# Designing a minibinder against streptococcal MreC

The target was the rod shape-determining protein MreC from Streptococcus.

Target sequence: MSSGSNQALRENMLVTSGGFLVGRVSGVTRSSSHVDLLTCGKLFNLPIKVVDKKRSIYGNLKNFNTDSQLMIASEFNSSDPIEIGTKVYTSGLDGESVSGIVVGKVVTIKESPDKLKREIGIQLFADFSTIDYVDVLGEK

Starting binder sequence: MIIISLVNNLYEDLLDEGYEPVEFPAEIEGKPGTVIRFYNKDKPKPITVNIYKSDGIWRIRIIR

Predicted complex (target, then binder):
């Protein structure tokens, strides 16, 4: 039966298009599922990692900034250097989200002189103007 | 039936444009799934949405 799995989708499942993160499931009803896109302006609090060769620097996605058109991340766990152009992935550190999903690349870095307050701007890789291929990822 | 609403609100937008959906079960990529095909008598092609689950992943494919 084609419609027998309405309840198979769960809130907070990550959603990708073309292999790039576009959002996550935010609501599930008997007949529909809603996806919050990264660009919607809501706070995501999604754990991510910035990966440079053999180094991972962990932080959290916060929200999309419509003025700069960048996804903002902060709450980094390290003062290790972050370089422009470094790729950003989901980290899975919350124990629920799928790890290793490509988000985008670092294009801005804003930090205090002691690097204890760090904020990055991420250029998203997904094309939000046309979403024709959508995968909703489960952990199993 | 699973209906996915995205920011673009595909299902609702197509209804507003005068499309009428036809939903039927189908085998997609060797898996049981659902096809929703949207028809509009004023448009040259239907829009097809394939929905199926493979390897724990829900896959939605929109063919315009």
């Amino acid at each position: 039966m084609s419609s027998g799995s309405n309840q198979a989708l769960r809130e907070n499942m990550l959603v990708t298009s073309g292999g790039f993160l576009v959002g996550r499931v935010s609501g599930v009803t008997r007949s529909s599922s809603h996806v919050d896109l990264l660009t919607c302006g809501k706070l995501f609090n999604l754990p991510i990692k910035v990966v440079d060769k053999k180094r991972s620097i962990y932080g959290n996605l916060k929200n999309f900034n419509t003025d700069s058109q960048l996804m903002i991340a902060s709450e980094f766990n390290s003062s290790d250097p972050i370089e422009i152009g470094t790729k950003v992935y989901t980290s899975g550190l919350d124990g629920e989200s799928v790890s290793g999903i490509v988000v985008g690349k670092v294009v801005t870095i804003k930090e205090s002189p002691d690097k204890l307050k760090r904020e990055i701007g991420i250029q998203l890789f997904a094309d939000f103007s046309t979403i024709d291929y959508v995968d909703v990822l489960g952990e199993k | 039936m699973i209906i996915i609403s995205l920011v673009n609100n595909l299902y609702e937008d197509l209804l507003d444009e005068g499309y009428e959906p036809v939903e039927f079960p189908a085998e997609i990529e060797g898996k049981p799934g659902t096809v929703i095909r949207f028809y509009n008598k004023d448009k040259p092609k239907p829009i097809t949405v394939n929905i199926y689950k493979s390897d724990g992943i829900w896959r939605i494919r929109i063919i315009r």

All structures and binding effects described here were computed, not measured.

## The binder's strands and the target's D132

The T48D mutation was predicted to spare affinity for the target, and it was not kept. On the binder's third strand, neither threonine nor aspartate made lasting contact with MreC.

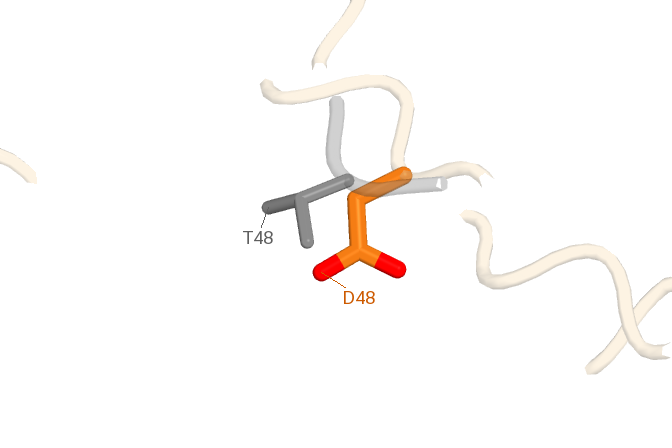
T48D, with no target residue close enough to draw; close-ups show old side chains in gray, new ones in orange and target residues in blue. In every panel, a dashed line is a polar contact in that particular model; some don't hold up in repeat predictions, and the text doesn't count them.

Carrying N9S and I62E, the binder was predicted to bind better than the starting design and became the best design so far. In its first helix, S9 gained a hydrogen bond to the backbone of target V35. On its fourth strand, E62 lost isoleucine's packing and backbone pairing with target D132 and brought like charges together. The pose shifted, with binder I3 leaving target S31–S33 and I2 settling against target L9, R30 and S31. The helix changes may have outweighed the repulsion, but neither mutation was tested alone.

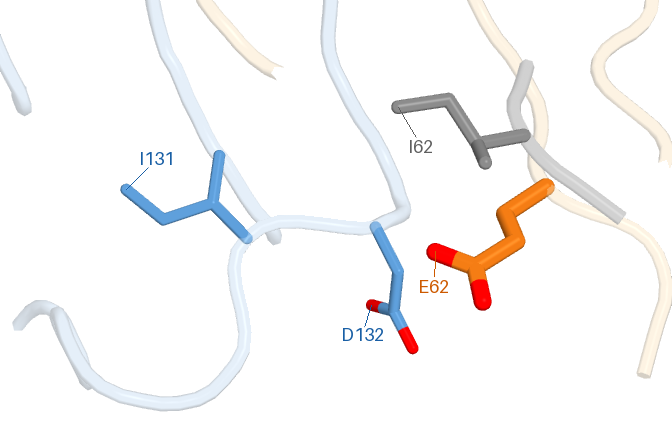
I62E beside target I131 and D132.

The computed outcome of I2S with S5D was a large loss of binding, and both were discarded. S2 kept a backbone hydrogen bond to target S33 but lost isoleucine's packing. D5 gave up serine's contact with target S32 and its hydrogen bond to the S33 backbone, perhaps because a carboxylate cannot donate that bond.

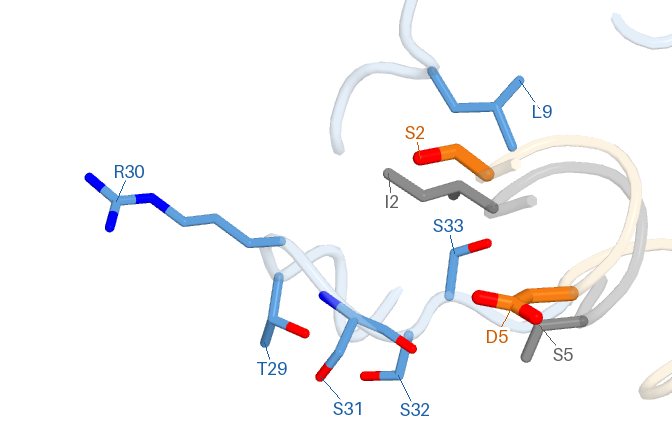
I2S and S5D near target L9 and T29–S33.

The R37K mutation left predicted affinity about the same and was not adopted. It preserved the charge at a second-strand position where neither residue engaged the target.

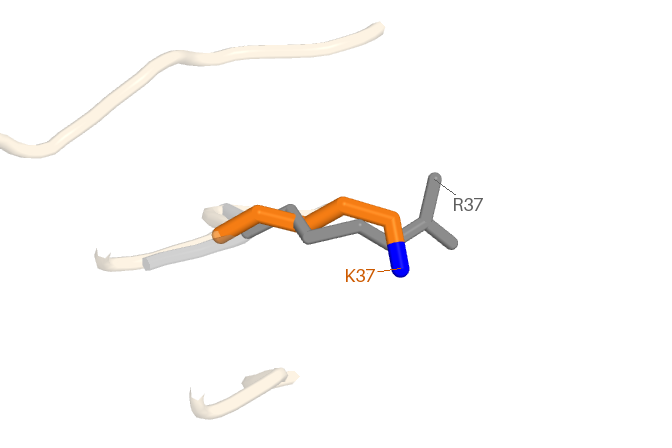
R37K, with no target residue close enough to draw.

Carrying E62Y, the binder was predicted to bind far worse than the best design so far, so E62 stayed. Tyrosine removed the like charge beside target D132, but no reliable pose emerged. The ring may have been too bulky, although there were no dependable contacts to confirm this.

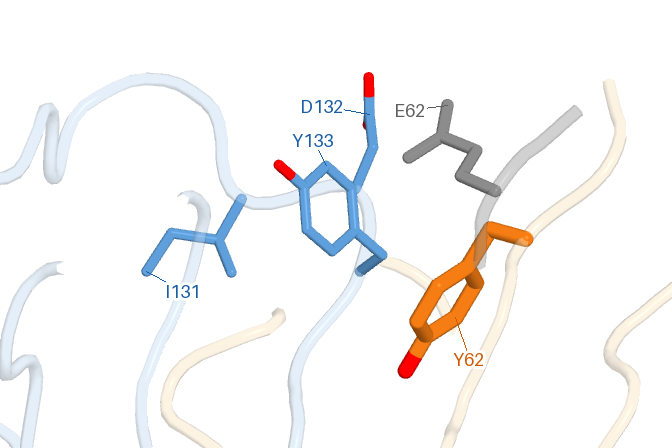
E62Y beside target I131, D132 and Y133.

## The first helix and its docking surface

The outcome of M1F was a predicted loss of binding, and it was rejected. The terminal methionine had only grazed target S31, and phenylalanine found no steady partner. Binder I2 traded target R30 for S32, but these small changes did not clearly explain the loss.

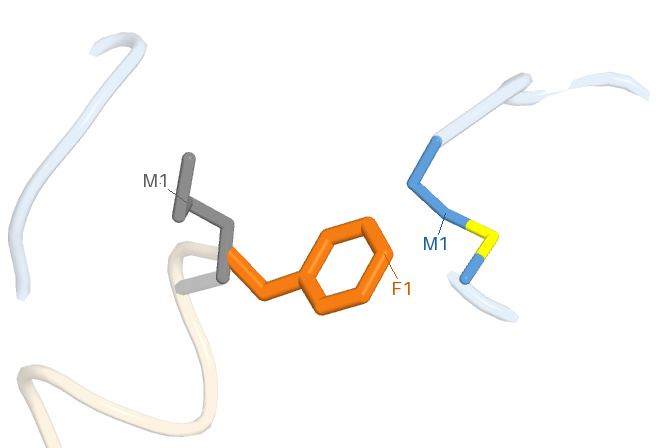
Binder M1F near the target's own M1.

The L6V and I60P mutations severely compromised predicted affinity and were dropped. The complex could no longer be modelled with confidence. Binder L6 had nestled against target L9, V25, S33 and V35, while I60 had packed and paired backbones with target V134. Valine is shorter than leucine and less suited to helices, and proline lacks the amide hydrogen used in strand pairing, so either could have been responsible.

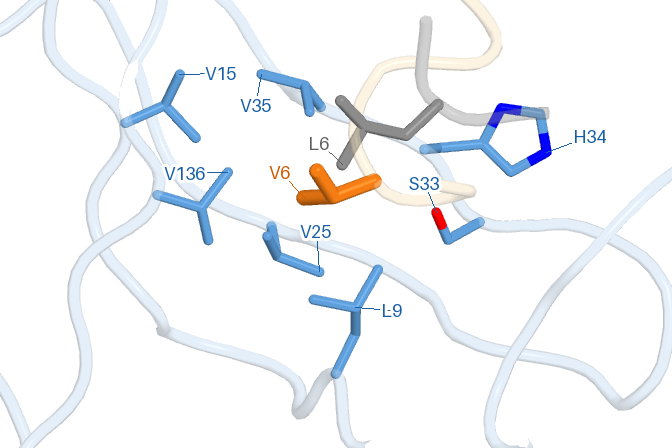
L6V among target L9, V15, V25, S33, H34, V35 and V136.

Carrying L6R and L10H, the binder was expected to bind far worse than the best design so far, and both leucines were retained. Each had rested against target V35, and the variant had no trustworthy pose. Charged or polar groups probably suited this hydrophobic surface poorly.

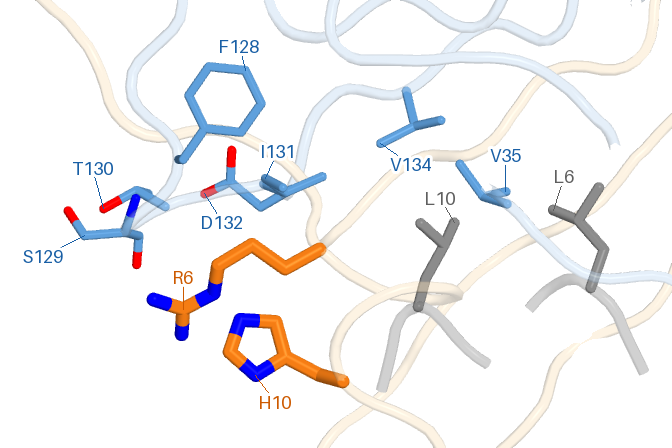
L6R and L10H laid onto the earlier design's pose, near target V35, F128–D132 and V134.

The outcome of I2A was a predicted gain in binding, giving a new best design so far. Alanine kept the backbone hydrogen bond to target S33 and packed against S32 instead of L9, R30 and S31. Isoleucine's bulk was therefore dispensable, which suggested that the earlier I2S and S5D loss was not simply due to shrinking position 2.

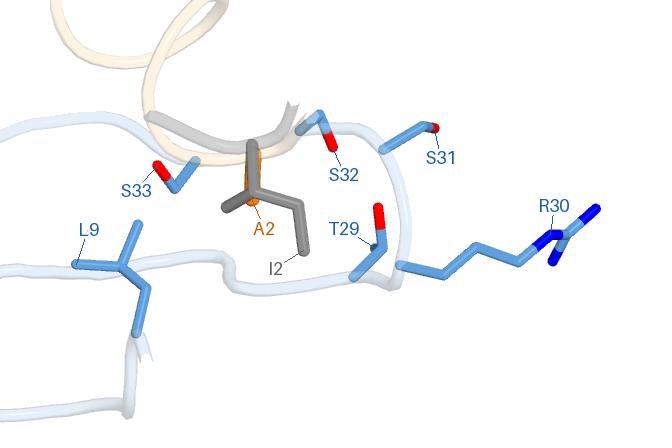
I2A near target L9 and T29–S33.

## The edges of the interface

The N40H and E62K mutations boosted predicted affinity, and both were carried forward. Binder position 40, in a loop, had no steady target contact before or after. K62 removed the like charge beside target D132 and restored packing and backbone pairing there, while binder Y11 gained a hydrogen bond to the backbone of target I131. Lysine was the likelier contributor, though it was not tested alone and formed no salt bridge.

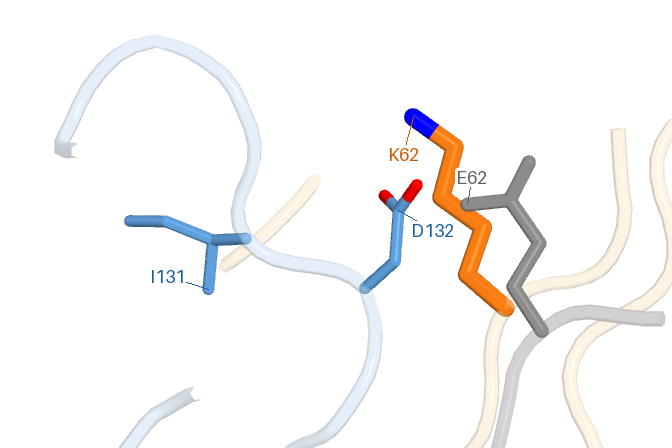
E62K beside target I131 and D132.

Carrying M1S and K53L, the binder was predicted to bind like the best design so far, which remained in place. Both positions were peripheral. S1 brushed target S31 as methionine had, and third-strand L53 skimmed target S5 and Q7 where lysine had skimmed Q7.

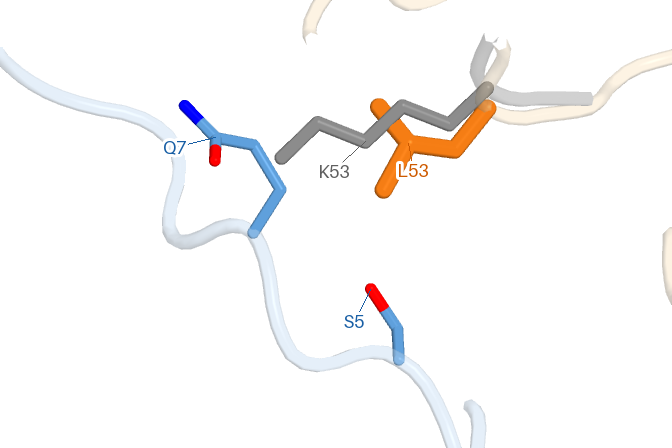
K53L near target S5 and Q7.

The modelled outcome of L10V with Y11N was a large loss of binding, and neither was kept. V10 still packed against target V35, and binder L6 gained contact with target V136, but N11 lost tyrosine's hydrogen bond to target I131. Asparagine was probably too short to reach, although valine may also have weakened the helix.

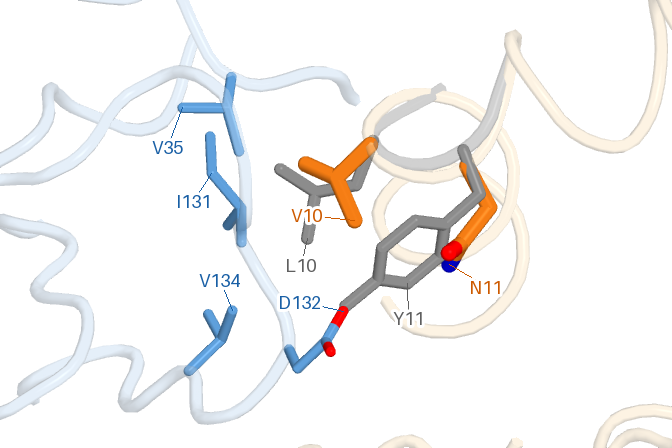
L10V and Y11N near target V35, I131, D132 and V134.

The M1S mutation alone spared predicted affinity and was not adopted. Serine lightly touched target S31 and S32, much as methionine had touched N6 and S31. New packing of binder L10 against target I131 and V134 brought no evident benefit.

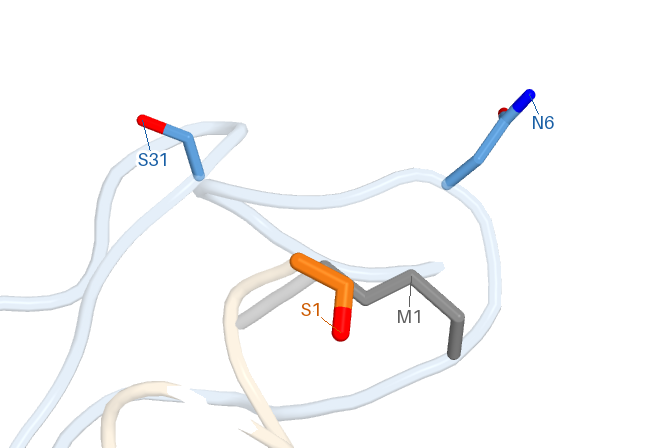
M1S near target N6 and S31.

## The fourth strand and the helix tip

Carrying R61Y and K62A, the binder was predicted to bind worse than the best design so far, and both were discarded. Y61 still packed against target Y133 but lost arginine's salt bridge to D135 and hydrogen bond to the V134 backbone. A62 preserved lysine's contacts with target D132, pointing to position 61 as the likelier cause.

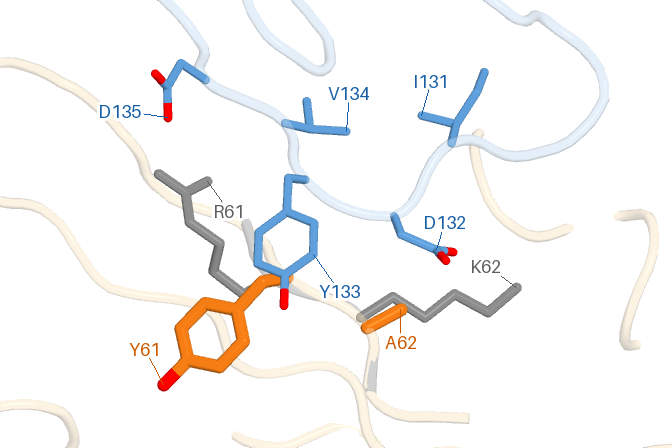
R61Y and K62A along target I131–D135.

The predicted outcome of I3K with I57M was a loss of binding, so neither was kept. K3 lost isoleucine's packing against target L9, whereas M57 still lay against target D135 and L137. Binder L6 also left target V25. Weaker hydrophobic packing may have outweighed a regained hydrogen bond from binder S9 to target V35.

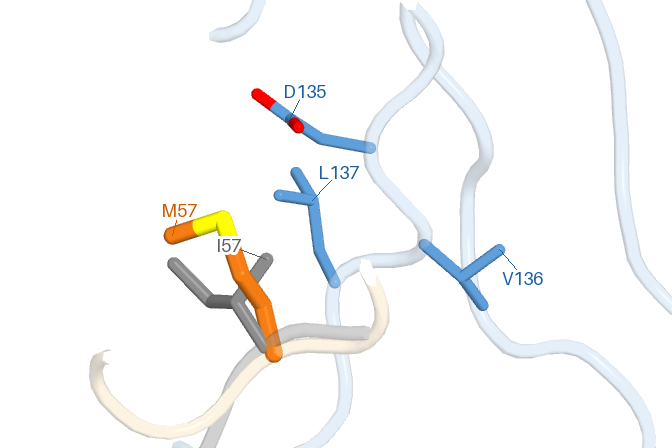
I57M beside target D135, V136 and L137.

The K53E and R59W mutations sharply compromised predicted affinity and were rejected. E53 lost only a glancing contact with target Q7. W59 packed against target D135 but could not replace arginine's salt bridge, and binder I57 lost contact with that aspartate. Both mutations also made the binder more negative, which probably suited this acidic part of MreC poorly.

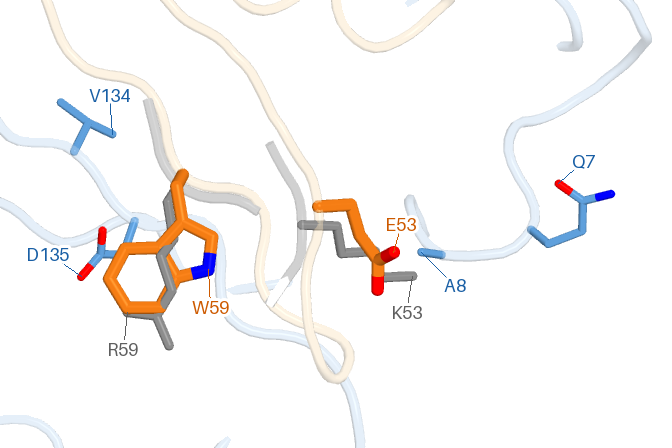
K53E and R59W near target Q7, A8, V134 and D135.

Carrying A2N and R37K, the binder was predicted to bind like the best design so far, and the pair was not adopted. K37 again lay outside the interface. N2 kept alanine's contacts and added packing against target L9 and S31 and a hydrogen bond to the T29 backbone. The cost of stripping water from the amide may have offset these gains.

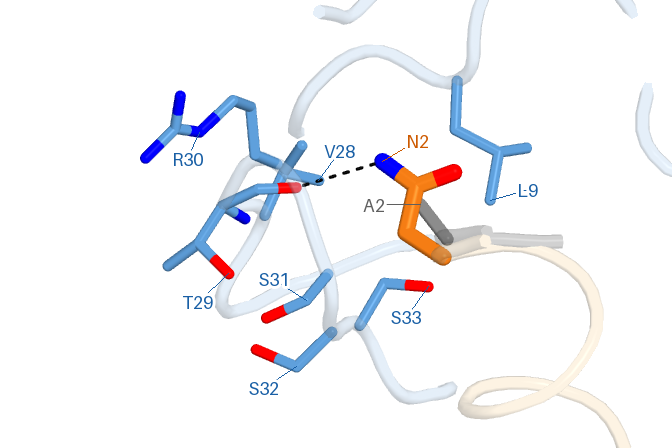
A2N near target L9 and V28–S33.

The computed outcome of D55N with R61M was a loss of binding, and both were dropped. In a binder loop, N55 lost aspartate's faint contact with target K140. M61, like tyrosine before it, kept the packing against target Y133 but lost the bonds to V134 and D135. A new hydrogen bond from binder R59 to target Y133 apparently did not compensate.

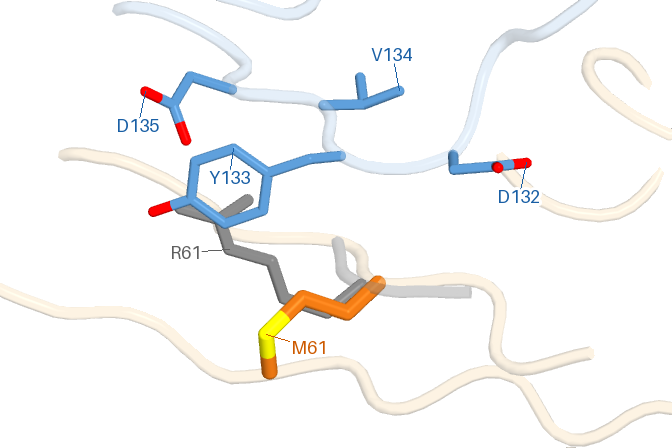
R61M along target D132–D135.

## What MreC wants from a binder

The best design overall carried I2A, N9S, N40H and I62K relative to the start. It was predicted to bind far better than the starting design, with a confidently modelled interface.

Final binder sequence: MAIISLVNSLYEDLLDEGYEPVEFPAEIEGKPGTVIRFYHKDKPKPITVNIYKSDGIWRIRKIR

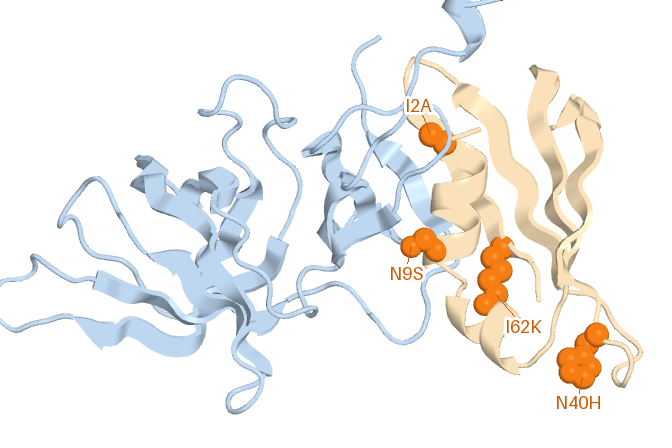
The final complex, with the target in pale blue, the binder in pale orange and side chains that differ from the start as orange spheres.

The predictions favored a strand running along target D132–V136, with backbone pairing from binder W58, I60 and K62. Arginines at binder positions 59 and 61 formed salt bridges to target D135, and every variant that replaced one lost predicted affinity, although always alongside another mutation. Position 62 did best as lysine and poorly as tyrosine.

They also favored a helix presenting hydrophobic I3, L6 and L10 to target L9, V25 and V35. Alanine or asparagine suited binder position 2, while S5 and Y11 supplied hydrogen bonds to the target backbone at S33 and I131. Binder positions 37 and 48 tolerated the changes tried.

On this evidence, a designer should be wary of proline in the pairing strand, charge on the helix's hydrophobic face, aspartate at position 5, shorter side chains at 10 and 11, phenylalanine at position 1, and neutral replacements for the arginines facing target D135.